# Shaping a nanobody against a DUF1508 protein

The target is a DUF1508 domain-containing protein from Flavobacteriaceae: MSVFVINKRFDGNYKFVFSNRKGKIIFTSISCKRKSDCQLIIEALQNNYDMFVITKTKTPRGKFFFRVSKGGLVLASSRRYASDYSLQKGIDYANRWIEQSEMLDLPEEDDVFSTPAEDIFTS

The starting binder is a nanobody: QLQLVESGGGLVQAGGSLRLSCTASGSYKYMGWFRQGPGKEREFVAVINRGGDFTYYVDSVKGRFTISRDNAKNTLYLQMNSLKSEDTAVYYCAAFETSRGRTKSYWGKGTRVTVSS

Modelled complex:
């Protein structure tokens, strides 16, 4: 089972990753200001994947990655791959499983922050 | 009512190890660990699905921490190795399910981990 995971970053922005069953990241999104922006992009990937463009790129150091775009906007970039073959396997995995994936919307600050945390520096 | 009870926290020297446990009164599709250091926002640490075949870690603990679960005992574990002072925090067990844009979550009260240099 493949999973999109939404995380809140240090700066208060959100990103998501698309992961395989073993938790290896296939690609990572751009920063979004709101969690709902991440959710909308993920839903579009899950429901309308054929509207997205996959573009292969080589780095100056000979590594490979791909970008995921819609309407001329880059929305995500893959991990780095050592070869075109392994890059294509990553693309093939996304093509096969992205529409069947789950969205794991990791909890953000909620009622836990409204409850005083125990002092973690005394035992 | 679902309850989550963490244990295994304590004081440990840098480079040491601890194993955290969390006993749940029920079973959930995802369970995970979060932590909150002094004066910091709560941050994600690790998550595991019911089958145990999906795990995901924050980069800062990858390779040092291992999340696992025992479904027969409704118990979640976090093996923490090569501990650093930056790992000092209250560690919270979480159980949750996600549906389209919303997460239903349940939290323990936390267990304190202090890593001394």
């Amino acid at each position: 089972m493949s999973v999109f995971v939404i995380n809140k970053r240090f700066d208060g922005n959100y990103k998501f990753v698309f992961s395989n069953r073993k938790g290896k990241i296939i690609f990572t999104s751009i920063s979004c200001k709101r969690k709902s922006d991440c959710q909308l992009i993920i839903e579009a990937l899950q429901n309308n994947y054929d509207m997205f463009v996959i573009t292969k790129t080589k780095t100056p150091r000979g590594k490979f990655f791909f970008r995921v775009s819609k309407g001329g906007l880059v929305l995500a970039s893959s991990r780095r791959y050592a070869s075109d073959y392994s890059l294509q396997k990553g693309i093939d995995y996304a093509n096969r499983w992205i529409e069947q994936s789950e969205m794991l919307d990791l909890p953000e600050e909620d009622d836990v922050f409204s409850t005083p945390a125990e002092d973690i520096f005394t035992s | 009512q679902l309850q989550l009870v963490e244990s295994g926290g304590g004081l440990v020297q840098a480079g040491g190890s601890l194993r955290l446990s969390c006993t749940a009164s029920g079973s959930y599709k995802y369970m995970g660990w979060f932590r909150q250091g002094p004066g910091k926002e709560r941050e994600f640490v690790a998550v595991i699905n019911r089958g145990g075949d999906f795990t995901y870690y924050v980069d800062s603990v990858k390779g040092r921490f291992t999340i696992s679960r025992d479904n027969a005992k409704n118990t979640l574990y976090l093996q923490m190795n090569s501990l650093k002072s930056e790992d000092t925090a209250v560690y919270y067990c979480a159980a949750f399910e996600t549906s389209r844009g919303r997460t239903k979550s349940y939290w323990g009260k936390g267990t304190r981990v202090t890593v001394s240099s």

The site combines target strands bearing Val3, Val5, Val17 and Ser19, a loop around Arg21, and a stretch from Glu102 to Asp110 that mixes acidic and hydrophobic residues. A helix carrying Lys35 and Gln39 borders it.

Every structure and binding effect described here is a computed prediction, not a measurement. Each round mutates the reference, meaning the best binder so far, which at first is the starting nanobody. Numbering is sequential along each chain and follows no antibody scheme; CDR1, CDR2 and CDR3 are the nanobody's variable loops.

## The strand surface and the Arg21 loop

Round 1: what does Val47Thr + Phe54Ile + Thr103Leu do?

Prediction: it greatly diminishes binding. In the reference, framework residue Val47 rests on target Leu104, CDR2's Phe54 covers target Val3, Arg21 and Gly23, and CDR3's Thr103 hydrogen-bonds to the backbone of target Asp105. The variant has no reliable pose, so lost hydrophobic cover and a lost hydrogen bond are only plausible causes.

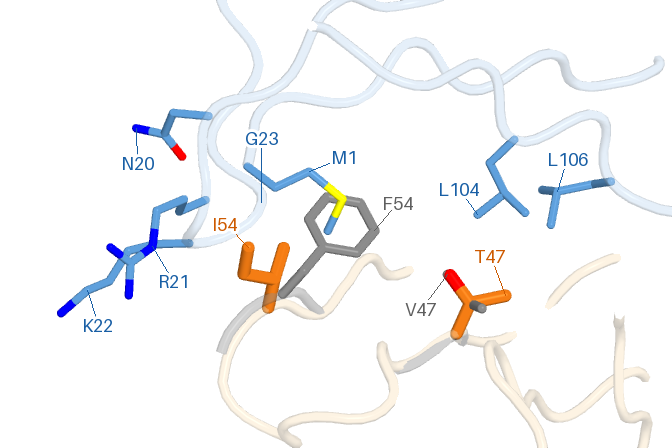
Phe54Ile and Val47Thr overlaid on the reference pose near target Arg21 and Leu104, with old side chains gray, new ones orange and target residues blue. Here and below, any dashes link polar atoms that lie close in one sampled model; the text goes by what most predictions agree on, which may be fewer bonds.

Round 2: how does Phe54Asn + Thr98Phe fare?

Prediction: the pair is very harmful, and the model cannot place the binder with confidence. Small, polar asparagine probably cannot replace the ring over target Val3, while phenylalanine may crowd the spot where binder Thr98 meets target Leu104.

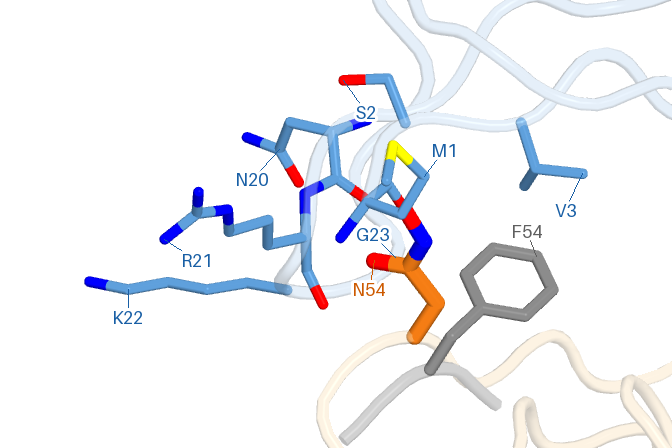
Phe54Asn beside target Val3, Arg21 and Gly23.

Round 3: what about Phe54Asp + Thr98Trp + Arg100Tyr?

Prediction: this is severely damaging, with no dependable pose. Aspartate puts a charge where a ring covers nonpolar surface, tryptophan adds bulk near target Leu104, and tyrosine cannot keep binder Arg100's salt bridge to target Glu43. Any of these could contribute.

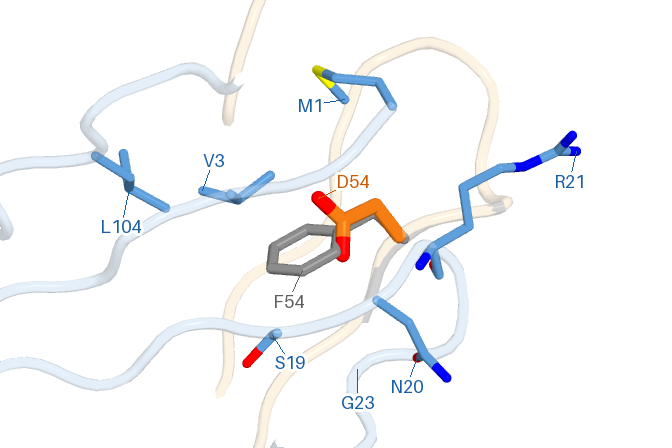
Phe54Asp overlaid on the reference pose near target Val3, Arg21 and Leu104.

Round 4: what follows from Tyr30Thr + Asn49Glu + Phe96Leu?

Prediction: binding falls sharply. In the reference, CDR1's Tyr30 hydrogen-bonds to target Glu102 and leans on Leu104, while binder Phe96 lies against target Leu104, Leu106 and Pro107. Binder Asn49 has no steady partner. No convincing complex emerges, perhaps because both rings go and an acid arrives near an acidic stretch.

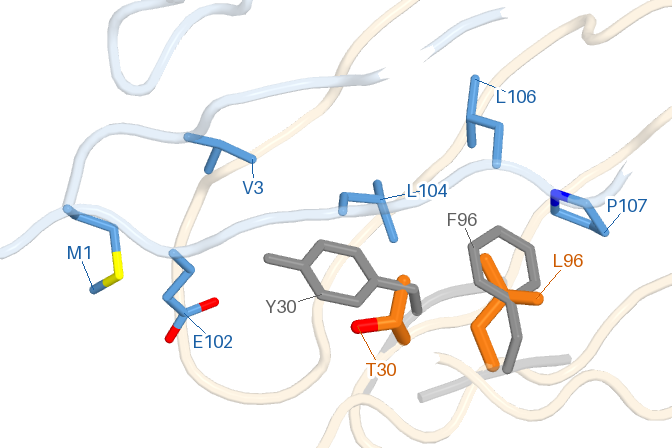
Phe96Leu and Tyr30Thr with target Glu102, Leu104, Leu106 and Pro107.

Round 5: does Tyr56His change anything?

Prediction: it is harmful. Just past CDR2, binder Tyr56 spans target Val5 and Val17, whereas histidine reaches only Val5. The smaller, more polar ring seems a poorer cover for these valines.

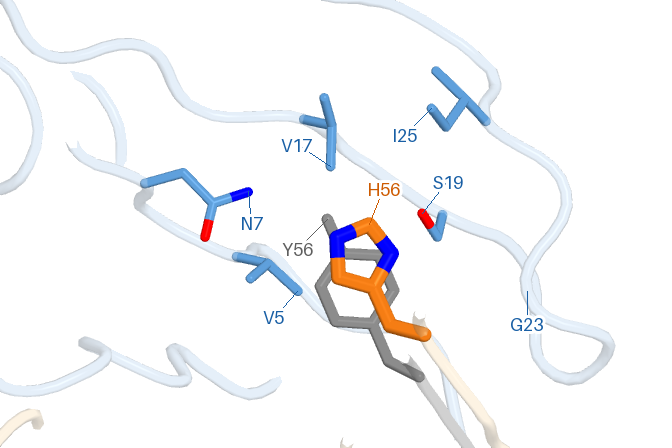
Tyr56His facing target Val5 and Val17.

Round 6: what is the effect of Tyr30Leu + Thr55Leu?

Prediction: it is highly damaging, and the starting design remains the reference. Leucine cannot reproduce Tyr30's hydrogen bond to target Glu102, while binder Thr55 only grazes the target's Arg21 loop. That casts suspicion on position 30, though paired mutations and an uncertain pose leave the cause open.

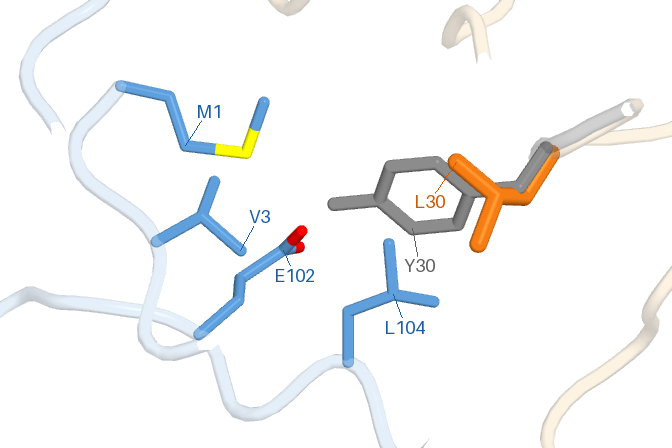
Tyr30Leu overlaid on the reference pose near target Glu102 and Leu104.

Round 7: how does Asn49Arg + Phe54Trp compare?

Prediction: it boosts binding and becomes the reference. Binder Arg49 gains a salt bridge to target Glu102 and a hydrogen bond to the backbone of target Met1. Trp54 keeps phenylalanine's partners, extends to target Val5 and Leu104, and hydrogen-bonds to target Ser19, although binder Thr98 leaves Leu104.

Tryptophan offers a broad ring with an NH donor, which appears to suit a hydrophobic patch edged by serine. Both mutations add contacts, so neither earns sole credit.

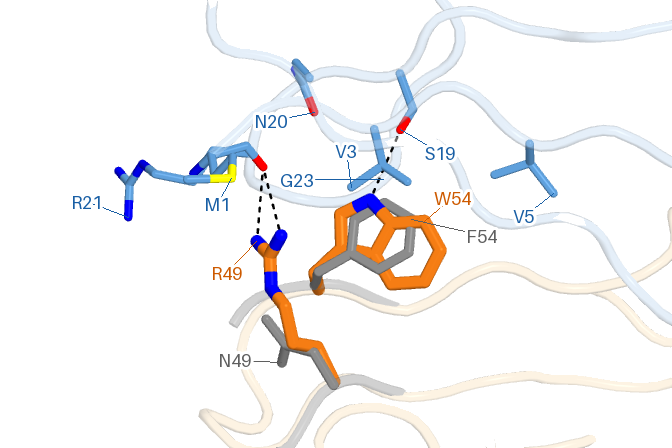
Phe54Trp and Asn49Arg among target Met1, Val3, Val5, Ser19 and Arg21.

## Around target Glu102, Leu104 and Asp105

Round 8: what happens with Asp53Trp + Thr103Ile?

Prediction: the combination diminishes binding. Binder position 53 merely brushes target Arg21 and Lys22 with either side chain. Ile103 loses threonine's hydrogen bond to the backbone of target Asp105, the binder shifts, and its Arg49 lets go of target Met1. The added hydrophobic bulk apparently buys nothing to offset these losses.

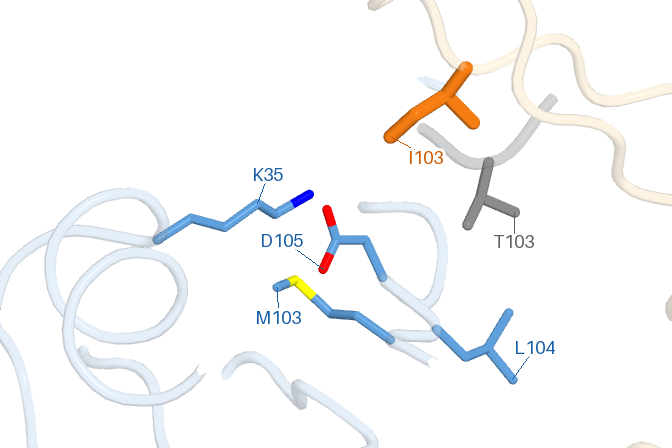
Thr103Ile near target Lys35 and Asp105.

Round 9: where does Tyr30Arg + Arg49Lys + Thr103Arg lead?

Prediction: it is strongly damaging, leaving no trustworthy pose. Positive charge might seem a natural match for target Glu102 and Asp105, but all three replaced residues already make hydrogen bonds. Charge may be unable to substitute for their geometry, or for Tyr30's ring against target Leu104.

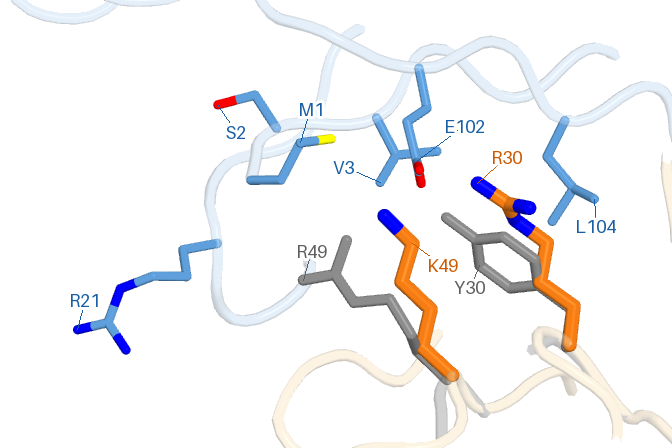
Arg49Lys and Tyr30Arg overlaid on the reference pose near target Met1, Glu102 and Leu104.

Round 10: what comes of Arg49Asn + Trp54Phe + Lys104Asp?

Prediction: binding is much diminished. Restoring the starting residues at 49 and 54 gives up their links to target Met1, Glu102 and Ser19, and Phe54 covers only target Val3 and Gly23. This agrees with round 7. Binder position 104 has no steady contact before or after, though reversing its charge may add to the cost.

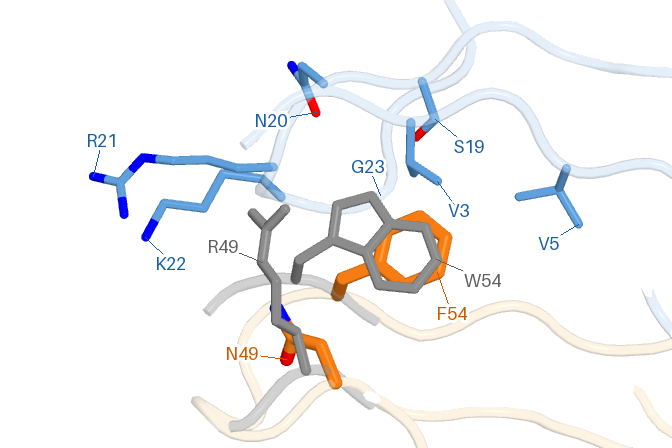
Trp54Phe and Arg49Asn beside target Val3, Val5, Ser19 and Arg21.

Round 11: and Tyr30Arg + Val47Leu + Asp53Glu?

Prediction: the set is very harmful, with no credible placement. Binder Tyr30 and Val47 both touch target Leu104, so reshaping them together may spoil the fit around it. Asp53Glu keeps the charge of a residue that only skims the target in this reference.

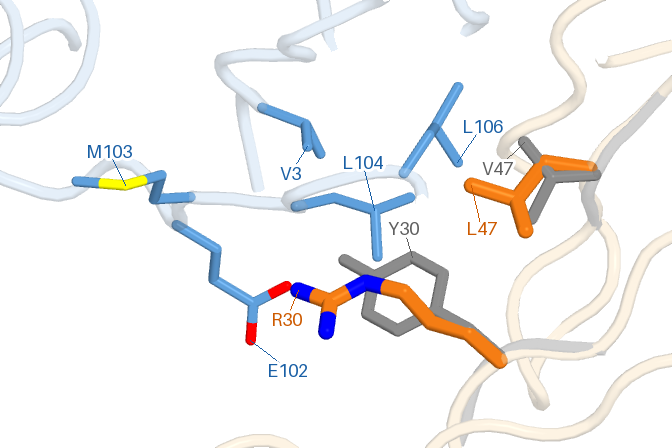
Tyr30Arg and Val47Leu overlaid on the reference pose near target Glu102, Leu104 and Leu106.

## CDR3, CDR1 and the acidic stretch

Round 12: what does Gly101Pro + Thr103Arg + Lys104Pro bring?

Prediction: it is advantageous, and all three mutations join the reference. Where glycine hardly reaches the target, Pro101 nestles against its Gln39, Met103 and Asp105. Binder Arg103 trades threonine's hydrogen bond for a salt bridge with target Asp105, despite the positive target Lys35 nearby. Binder Pro104 makes only glancing contact.

Elsewhere, binder Arg42 gains a salt bridge to target Glu108, while packing on target Pro107 is lost. Proline restricts the backbone and may hold CDR3 in a useful shape. Thr103Arg also appears in round 9, a reminder that a group's outcome need not describe each member.

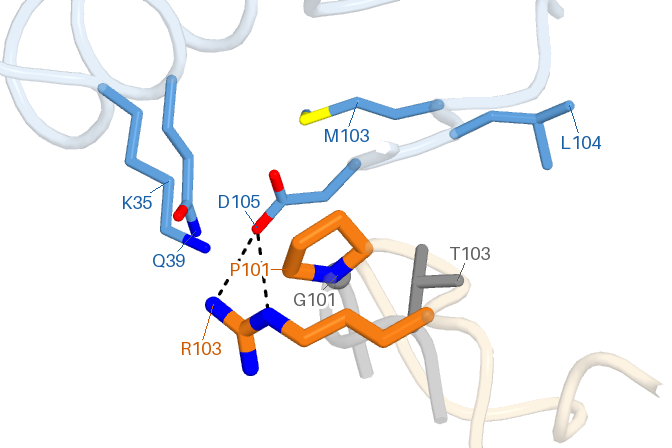
Thr103Arg and Gly101Pro with target Lys35, Gln39, Met103 and Asp105.

Round 13: how does the binder respond to Arg102Glu?

Prediction: the swap is damaging. Binder Arg102 forms a salt bridge with target Glu102, lies on target Leu104, and pairs its backbone with those of target Met103 and Asp105. The new glutamate holds none of these, and the pose moves. Repulsion between acids plausibly pulls the backbone pairing apart too.

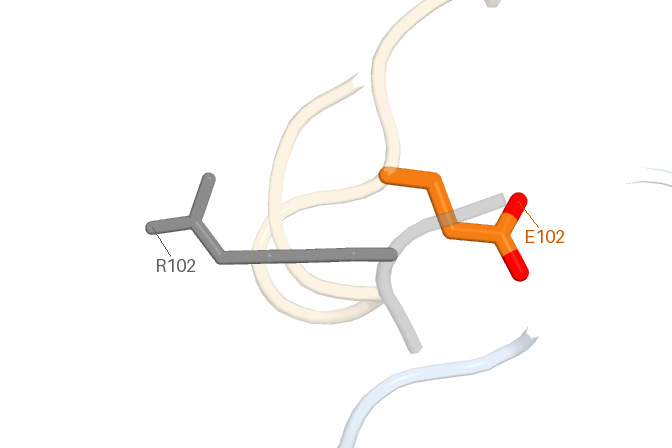
Arg102Glu with the old binder overlaid on the new pose and no target residue near enough to draw.

Round 14: what does Pro101Leu do?

Prediction: it diminishes binding drastically. Leucine keeps none of proline's packing against target Gln39, Met103 and Asp105, and framework salt bridges to target Lys8 and Glu108 disappear. Since both side chains are nonpolar, proline's compact shape or backbone constraint is probably what counts.

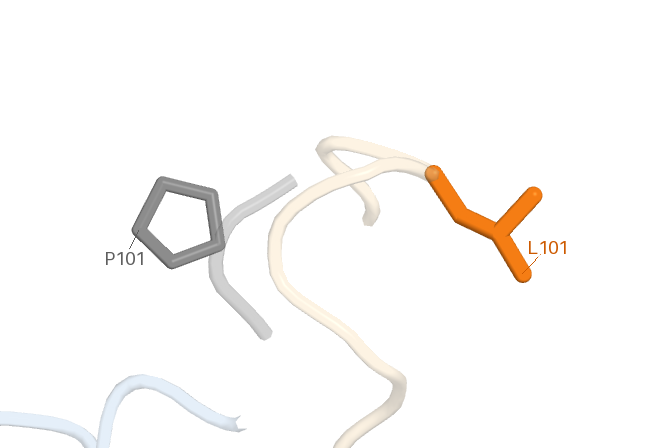
Pro101Leu with the old binder overlaid on the new pose and no target residue within drawing range.

Round 15: what is the result of Lys29Asn?

Prediction: it is helpful and is carried forward. In CDR1, Lys29 forms a salt bridge with target Glu102, which asparagine scarcely touches. The contacts do not explain the gain, but it suggests that a modelled salt bridge can be dispensable.

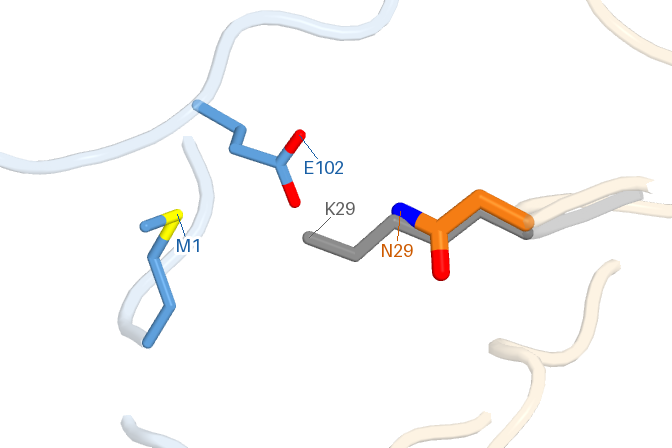
Lys29Asn near target Met1 and Glu102.

Round 16: how does Pro104Tyr turn out?

Prediction: it is harmful. Binder Pro104 only brushes target Asp105 and Leu106, and tyrosine finds no lasting partner. Yet the pose shifts, separating binder Arg42 from target Glu108 and binder Tyr56 from target Leu106. This proline may therefore act through loop shape.

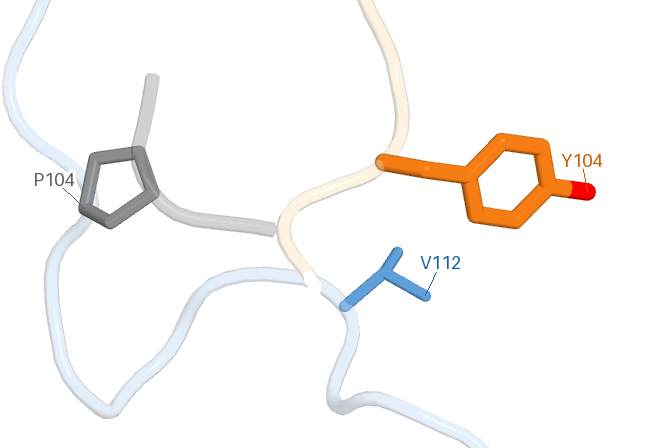
Pro104Tyr near target Val112, with the old binder overlaid on the new pose.

## The valine patch and the bordering helix

Round 17: what about Tyr30Phe + Arg49Ile + Tyr56Lys?

Prediction: together they are severely damaging. Phe30 still lies on target Leu104 but lacks the hydroxyl that bonds to target Glu102. Ile49 touches target Met1 without arginine's hydrogen bonds to the Met1 and Arg21 backbones. In the shifted pose, Lys56 abandons target Val5 and Val17 and pairs with target Glu109. That new salt bridge seems poor compensation for the combined losses.

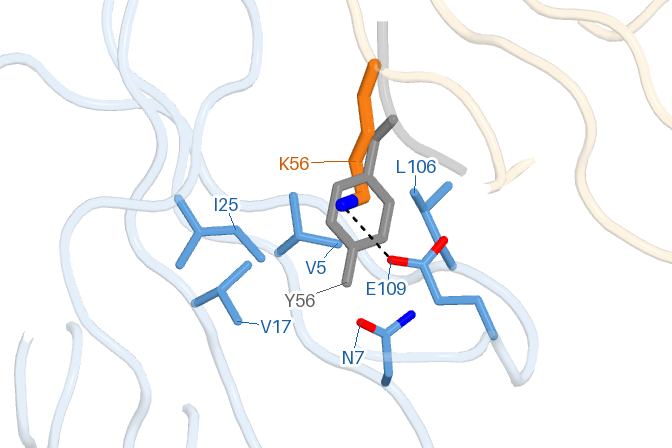
Tyr56Lys among target Val5, Val17, Leu106 and Glu109.

Round 18: what effect does Arg100Tyr + Arg103Thr have?

Prediction: binding drops steeply. Binder Tyr100 settles against target Gln39, Glu43 and Met103 and hydrogen-bonds to Glu43, giving up arginine's bonds to target Gln46 and the Ser101 backbone. Binder Thr103 loses the salt bridge to target Asp105, and the pose changes. Removing two positive charges near acidic surface may outweigh the new packing.

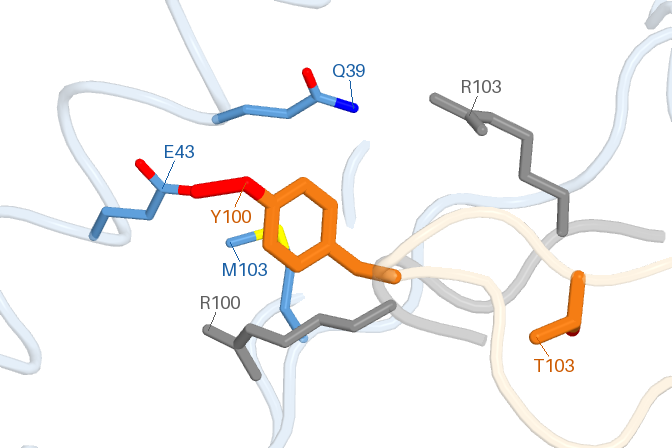
Arg100Tyr and Arg103Thr with target Gln39, Glu43 and Met103, the old binder overlaid on the new pose.

Round 19: how does Arg49Asp + Trp54Asn + Tyr56Met fare?

Prediction: it is very harmful, and no reliable pose is found. The mutations remove the rings covering target Val3, Val5 and Val17, and aspartate cannot donate arginine's hydrogen bonds to the target backbone. These are likely causes, though their shares are unknown.

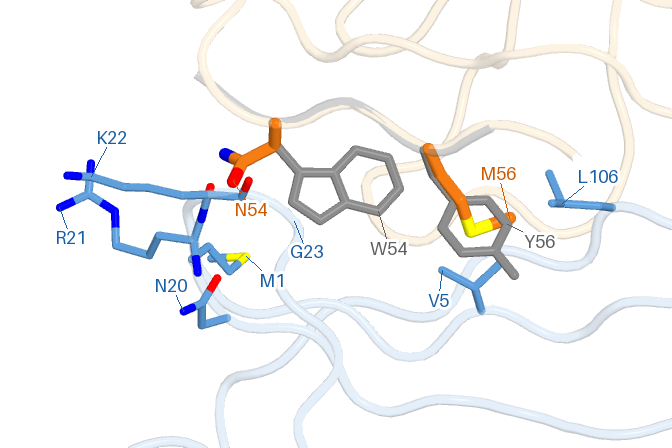
Trp54Asn and Tyr56Met overlaid on the reference pose near target Val5, Arg21 and Leu106.

## What this target wants

The best design carries Lys29Asn + Asn49Arg + Phe54Trp + Gly101Pro + Thr103Arg + Lys104Pro and is predicted to be far better than the start: QLQLVESGGGLVQAGGSLRLSCTASGSYNYMGWFRQGPGKEREFVAVIRRGGDWTYYVDSVKGRFTISRDNAKNTLYLQMNSLKSEDTAVYYCAAFETSRPRRPSYWGKGTRVTVSS

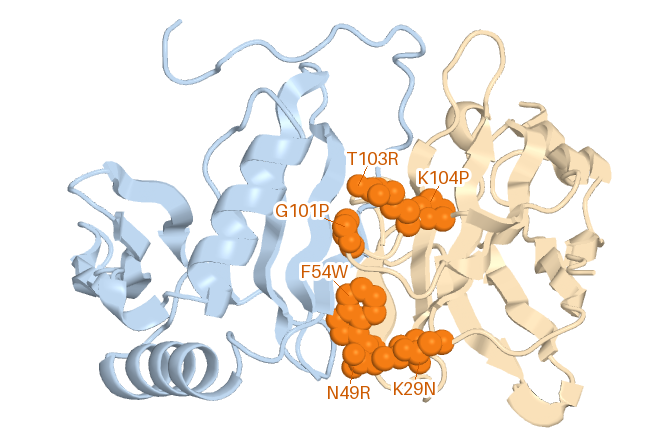
The whole final complex, with the target pale blue, the binder pale orange and side chains that differ from the start as orange spheres.

The predictions favor broad aromatic cover for the target's hydrophobic strands. Binder Trp54 spans target Val3, Val5 and Leu104 while bonding to Ser19, and binder Tyr56 covers target Val5, Val17 and Leu106. The binder's Tyr30, Phe44, Val47 and Phe96 complete the packing around those leucines, with Tyr30 also bonding to target Glu102.

They also favor well-placed arginines: binder Arg49 at the backbone of target Met1 and Arg21, and binder Arg102 and Arg103 opposite target Glu102 and Asp105. In CDR3, proline is preferred to leucine at 101 and to tyrosine at 104. In CDR1, asparagine is preferred to lysine at 29.

The predictions argue against an acid at binder position 102 and histidine at 56. Smaller residues at 54 and replacements for Tyr30 also look risky, although that evidence comes only from combined mutations. Overall, the favored binder keeps its aromatic packing and CDR3 backbone pairing intact and matches the target's charges around them.